Antibody variants against a nucleotidyltransferase domain-containing protein

The target is a nucleotidyltransferase domain-containing protein from Eggerthellales.

Target sequence: MLQLNDIAEVTKSIASDFDIERIYLFGSYARNEATEASDIDLCLETGSTFSLFNAGAFVSALEDSLNIPIDMVSQDGLYEFAYKGYLRDRVLLYERGR

Starting antibody Fv, numbered sequentially along each of VH and VL: VH: QVQLQESGPGLVKPSETLSLTCTVSGFKSPKPLIHWVRQAPGKGLEWLGVITYNGITNYNTPFTSRLTISVDTSKNQFSLKLSSVTAADTAVYYCARQYASWFDHWGQGTLVTVSS VL: EIVLTQSPDFQSVTPKEKVTITCRASQSVNDNLHWYQQKPDQSPKLLIKHASTLYSGIPSRFSGSGSGTDFTLTINSLEAEDAATYYCQQSYGYIITFGQGTKLEIK

Co-folded model of the target and the binder:
Amino acid sequence: MLQLNDIAEVTKSIASDFDIERIYLFGSYARNEATEASDIDLCLETGSTFSLFNAGAFVSALEDSLNIPIDMVSQDGLYEFAYKGYLRDRVLLYERGR
Amino acid sequence: QVQLQESGPGLVKPSETLSLTCTVSGFKSPKPLIHWVRQAPGKGLEWLGVITYNGITNYNTPFTSRLTISVDTSKNQFSLKLSSVTAADTAVYYCARQYASWFDHWGQGTLVTVSS
Amino acid sequence: EIVLTQSPDFQSVTPKEKVTITCRASQSVNDNLHWYQQKPDQSPKLLIKHASTLYSGIPSRFSGSGSGTDFTLTINSLEAEDAATYYCQQSYGYIITFGQGTKLEIK
Repeated sequence: MLQLNDIAEVTKSIASDFDIERIYLFGSYARNEATEASDIDLCLETGSTFSLFNAGAFVSALEDSLNIPIDMVSQDGLYEFAYKGYLRDRVLLYERGR
Repeated sequence: QVQLQESGPGLVKPSETLSLTCTVSGFKSPKPLIHWVRQAPGKGLEWLGVITYNGITNYNTPFTSRLTISVDTSKNQFSLKLSSVTAADTAVYYCARQYASWFDHWGQGTLVTVSS
Repeated sequence: EIVLTQSPDFQSVTPKEKVTITCRASQSVNDNLHWYQQKPDQSPKLLIKHASTLYSGIPSRFSGSGSGTDFTLTINSLEAEDAATYYCQQSYGYIITFGQGTKLEIK
């Protein structure tokens, strides 16, 4: 079971090569309720050049490093979902320039 | 260690379909982002297209009518088919893995000659 | 389509000399510009990412600079093994493109 600090450290290292503004962890890992079957849930705020193919490359790079499935969404996708719960639970993992 | 290996026939007749396979190993993720790039003898690099693990593609404009890139995720195999080939399609064909916005791993390349 | 134009197409160079290769983009690509080295009968090898960041394992005699439309690859003390063709590449646009290449030969 990966710890929050390990996830944050790897995410920061990888994200710096991509056009990403912020990454938030949410879901069971953010609530400290993850099991061995849990995916890592990430919400990304991206720059203007971040394409579907950049998203695929980012997920692939994270999975290579963490060896846990990544479920990634954009902020717009969350507006159609459970936005209040996300805001309550989210943990900032990465912000450009910080 | 990460390896990409192209394979397929080295000789293809004009008007037929060129068919290649890229076999990928050494990544822990089952979702590598794979591109095809070719290089005619003595010429520069030409990007052909990309495929995601779930089959979404983007092709370079001159090839949109002739090119099909596909994936068999159970075998980590990525295929290229180029229809109606001519001598102009003679090239070394590479597959390459995208990391961020560059290609960090390349196959060794395979020469395909289009000749009667 | 974003066109990358390299200069020169070809250069014959003396060992230990400084070599400069340029890449001009037809529109801004910010720092989404990468440099590759290709030796005869080999696949390309990444040298520089994001215009100026040296890739892991690449000798420090290689450096890159520029942003937007004008980019430069520099080899500060040419070695014999640096005889190769060099390409710039961008992924800023939806269609990936390479420069036409710059071939370096040793005098």

All structures and binding outcomes here are computed predictions, and none has been checked by experiment.

The first variant carries VL S91G, in CDR-L3, and predicted binding is improved over the starting design. Neither the serine nor the glycine keeps a lasting contact with the target, but nearby VL Y94 now rests against target S51. Glycine has no side chain and allows backbone angles that other residues resist, so it may let the loop settle with that tyrosine closer to the target. The mutation is carried forward, and this variant becomes the running best.

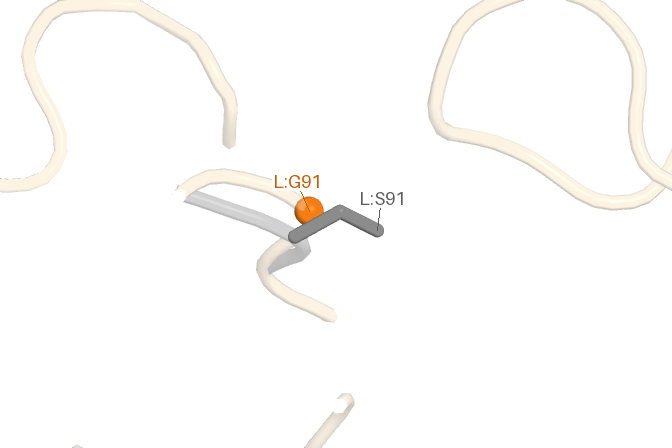
VL S91G, with the old side chain in gray and the new in orange; target residues, blue in the close-ups, are too distant to be drawn here. In every panel, a dashed line is a polar contact in that particular model; the text follows the consensus of the predictions, so the two can differ.

With VL N32Y, in CDR-L1, the predicted effect is positive. The asparagine has no stable partner on the target, whereas the tyrosine packs against T49, a target loop residue. The larger aromatic side chain probably spans a gap that the short amide leaves open. VL N32Y joins the running best.

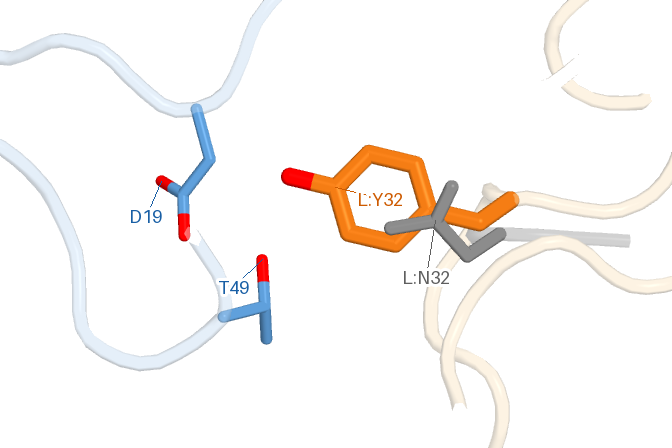
VL N32Y, shown with target D19 and T49.

VH P32T, in CDR-H1, leaves predicted binding essentially unchanged. Proline and threonine both only graze target S60. On either side, VH K31 gains packing against target V59 while VH L33 loses its contact with target A57. Removing the proline ring may shift the loop enough to trade one contact for another, with no net benefit. The running best keeps its proline.

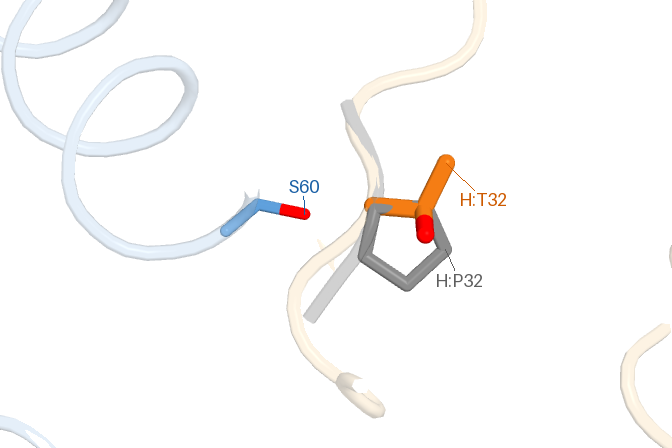
VH P32T, shown with target S60.

The variant with VH T52F, in CDR-H2, is predicted to bind much more weakly. Both residues lie against F53, on a target helix, but the surroundings change. VH I56 loses target L52 and F53, and VH L33 also loses F53. New contacts from VH H35 and VH Q98 to target F53, and a hydrogen bond from VL Y32 to target T49, do not compensate. Pairing two aromatic rings can look attractive, yet here the added bulk seems to disrupt a cluster that already fits around the target's ring. The threonine stays.

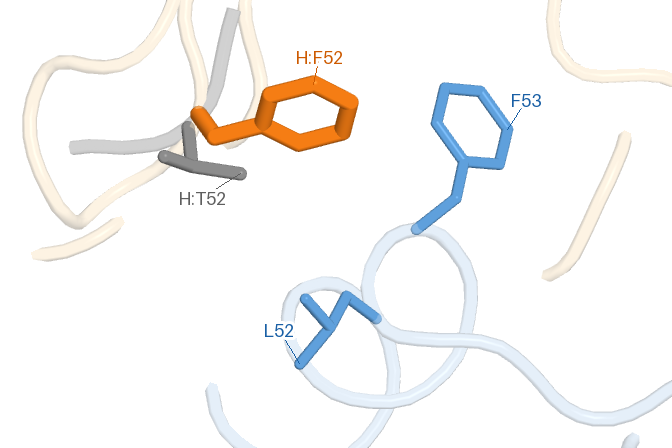
VH T52F, shown with target L52 and F53.

Next comes VH Y99D, in CDR-H3, and predicted binding is greatly reduced. The tyrosine packs against target D17 and A61. With aspartate, the complex cannot be modelled reliably, so there are no new contacts to interpret. A plausible explanation is that the mutation removes a broad packing surface and puts a negative charge beside the acidic target D17. It is not carried forward.

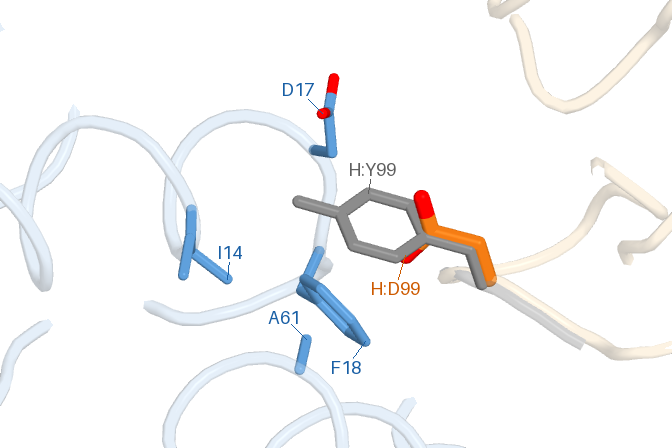
VH Y99D laid onto the pose of the running best, with target I14, D17, F18 and A61.

For VH L33V, in CDR-H1, the predicted effect is strongly positive. Leucine in the running best touches target F53, G56 and A57, and valine touches the same residues. The gains appear in CDR-H3, where VH Y99 adds packing against target F18 and VH A100 forms a backbone hydrogen bond to target N54. Valine remains hydrophobic but is shorter, which may let the neighboring loop sit closer to the target. A mutation can thus matter even when its own partners stay the same. VH L33V becomes part of the running best.

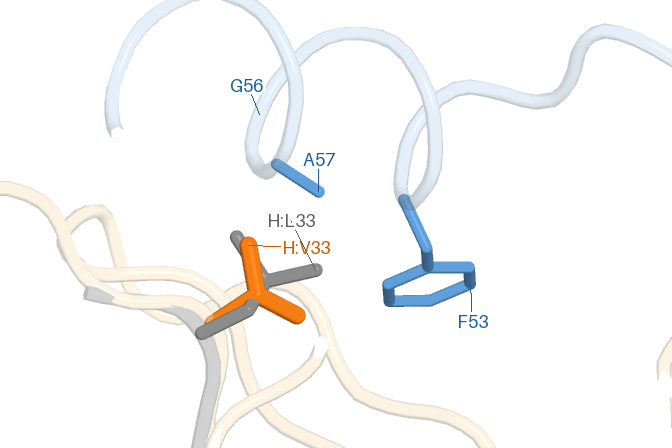
VH L33V, shown with target F53, G56 and A57.

The framework mutation VL K49A has a neutral predicted effect. Lysine forms a salt bridge with target D17, while alanine makes no persistent contact. Meanwhile, VH Y99 gains a hydrogen bond to D17 and packing against target I14. These may offset the loss, or the salt bridge may contribute little, as is common for charge pairs exposed to water. The lysine is retained.

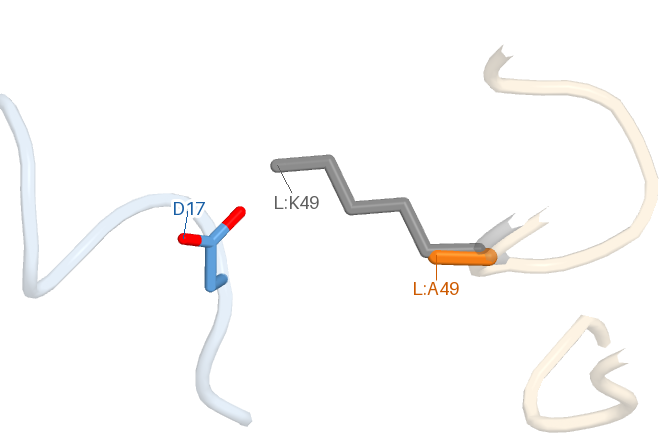
VL K49A, shown with target D17.

VH Q98Y, in CDR-H3, sharply reduces predicted binding. Glutamine sits against target A57; tyrosine instead packs against target F53 and hydrogen bonds to target N54. These new contacts look favorable and do not by themselves explain the result. The rigid ring may be hard to accommodate where a slimmer, flexible amide fits against the helix. The running best keeps glutamine.

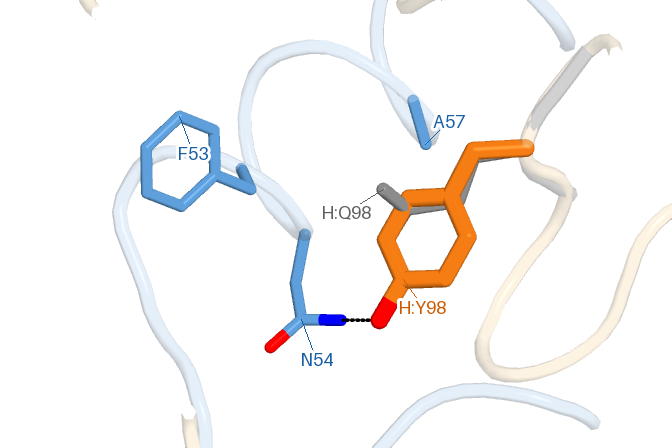
VH Q98Y, shown with target F53, N54 and A57.

With VH P32R, in CDR-H1, predicted binding is about the same. Where proline merely brushes target S60, arginine hydrogen bonds to it and forms a salt bridge with target D64. VH Y53 also gains contact with target G56. The cost of ordering a long side chain and stripping water from its charge may cancel these gains, so added polar contacts are no guarantee of a better design. The mutation is not kept.

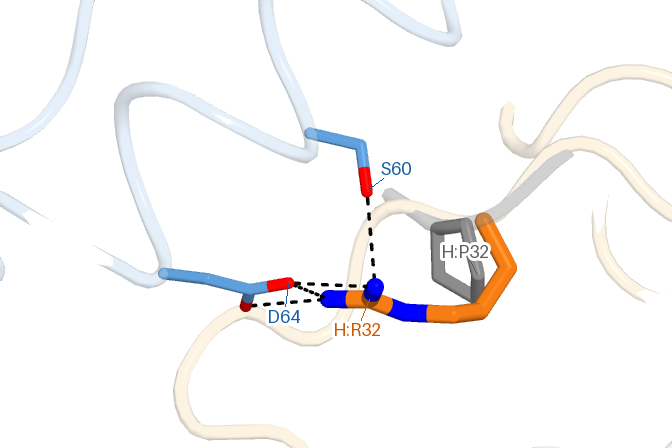
VH P32R, shown with target S60 and D64.

VH N58S, in CDR-H2, makes no appreciable difference to predicted binding. Asparagine and serine both contact target F53, which suggests that either small polar residue can line this part of the site. The running best stays as it is.

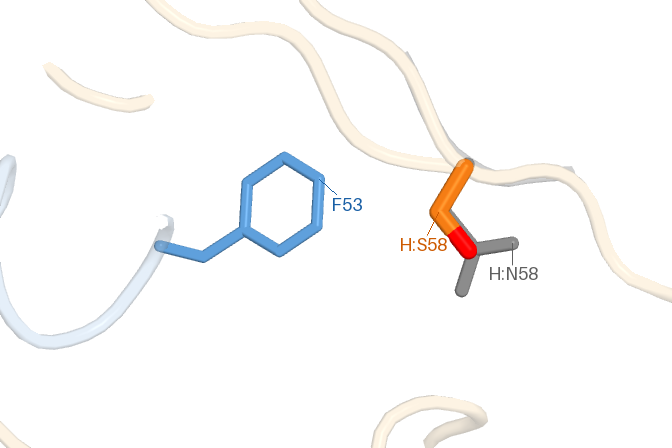
VH N58S, shown with target F53.

The variant carrying VH P32L, in CDR-H1, is predicted to bind about as tightly as the running best. Leucine, like proline, hardly reaches target S60. VH K31 gains packing against target V59 and a hydrogen bond to the backbone of target I70, while VH V33 loses target A57. Polar, charged and hydrophobic replacements all come out level at VH position 32, so its side chain appears to matter little. Proline remains.

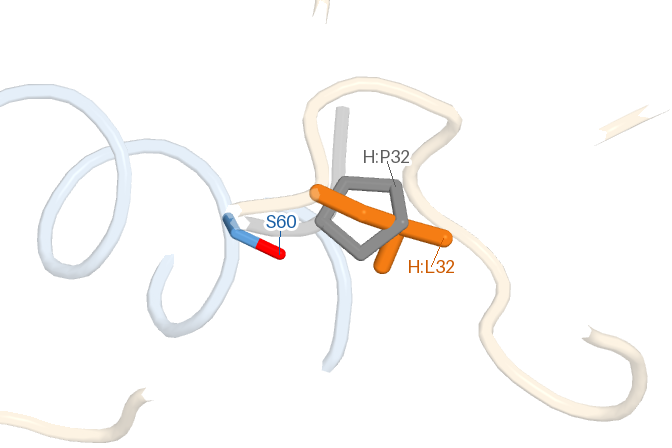
VH P32L, shown with target S60.

After VH P30H, in the same loop, predicted binding is unchanged. The proline makes only glancing contact with target E63, and histidine finds no steady partner. There seems to be little to lose here, and the mutation is not carried forward.

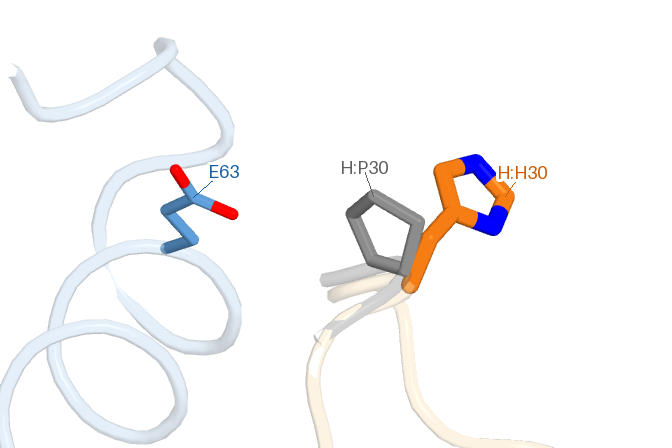
VH P30H, shown with target E63.

For VH W102F, in CDR-H3, the predicted effect is neutral. Tryptophan lies against target D17, and the smaller phenylalanine gives up that contact, while VL H50 gains a hydrogen bond to D17. Several antibody residues surround this aspartate, which may explain why one contact can be spared, as with VL K49A. The tryptophan stays.

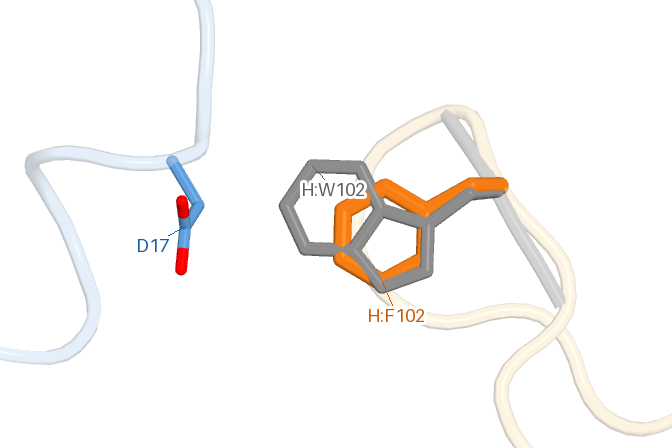
VH W102F, shown with target D17.

VH Q98E, in CDR-H3, has a strongly negative predicted effect. Glutamate preserves the packing against target A57 and adds a hydrogen bond to target N54. However, VH V33 loses target F53, and VH Y99 loses target D17 and F18. Glutamate is nearly the same shape as glutamine, so its charge is the likely cause, whether through partial burial or repulsion from an acidic target surface. Together with VH Q98Y, this suggests that the position needs both modest bulk and neutrality. Glutamine is retained.

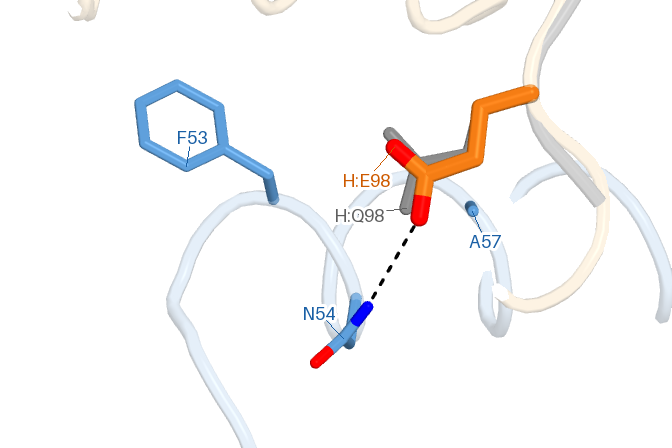
VH Q98E, shown with target F53, N54 and A57.

With VH V50E, in CDR-H2, predicted binding holds steady. Both valine and glutamate pack against target F53. Glutamate may offer its methylene groups to the ring while directing its charge toward water. The running best keeps valine.

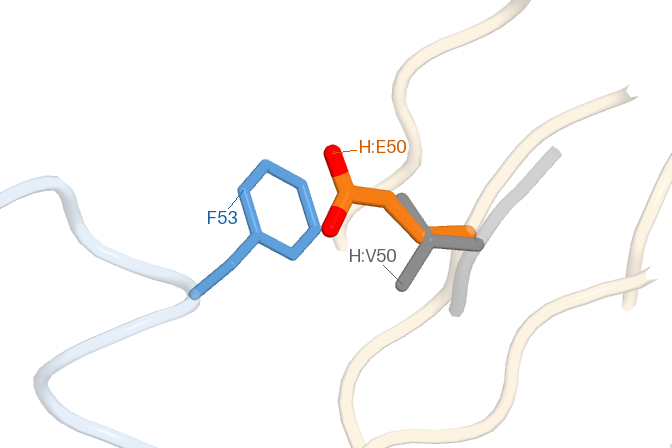
VH V50E, shown with target F53.

The best design overall combines VL S91G, VL N32Y and VH L33V. It is predicted to bind much more tightly than the starting design, and its interface is modelled with confidence.

Final sequences: VH: QVQLQESGPGLVKPSETLSLTCTVSGFKSPKPVIHWVRQAPGKGLEWLGVITYNGITNYNTPFTSRLTISVDTSKNQFSLKLSSVTAADTAVYYCARQYASWFDHWGQGTLVTVSS VL: EIVLTQSPDFQSVTPKEKVTITCRASQSVNDYLHWYQQKPDQSPKLLIKHASTLYSGIPSRFSGSGSGTDFTLTINSLEAEDAATYYCQQGYGYIITFGQGTKLEIK

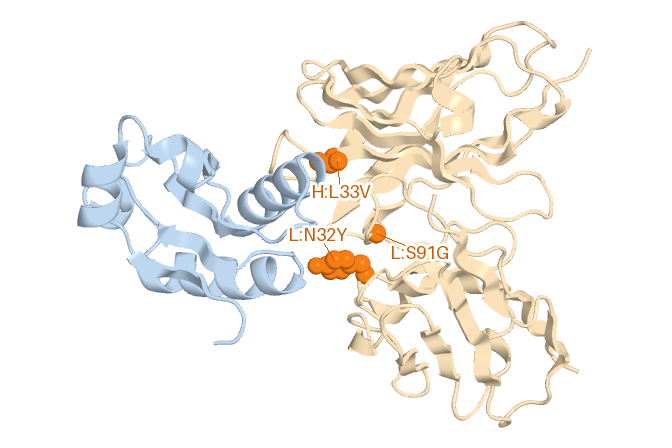
The whole final complex, with the target in pale blue, the antibody in pale orange and the side chains that differ from the start as orange spheres.

The predictions favor a binder that fits closely around target F53 and the helix surface at G56 and A57. VH V33, V50, T52, I56 and N58 surround the ring, with compact side chains preferred at two positions: valine over leucine at VH 33, and threonine over phenylalanine at VH 52. In CDR-H3, they favor neutral glutamine at VH 98 against target A57, and tyrosine at VH 99 across target D17, F18 and A61. On the light chain, tyrosine at VL 32 reaches target T49, and glycine at VL 91 goes with packing of VL Y94 against target S51.

Target E63 and D64 are held in the model by hydrogen bonds from CDR-H1 and salt bridges from VH K31 and R97, although no variant tests those residues directly. VH positions 30, 32, 50, 58 and 102 and VL position 49 tolerate the replacements tried, without predicted gain. The changes to avoid, on these predictions, are large aromatic rings at VH 52 or 98 and negative charge at VH 98 or 99.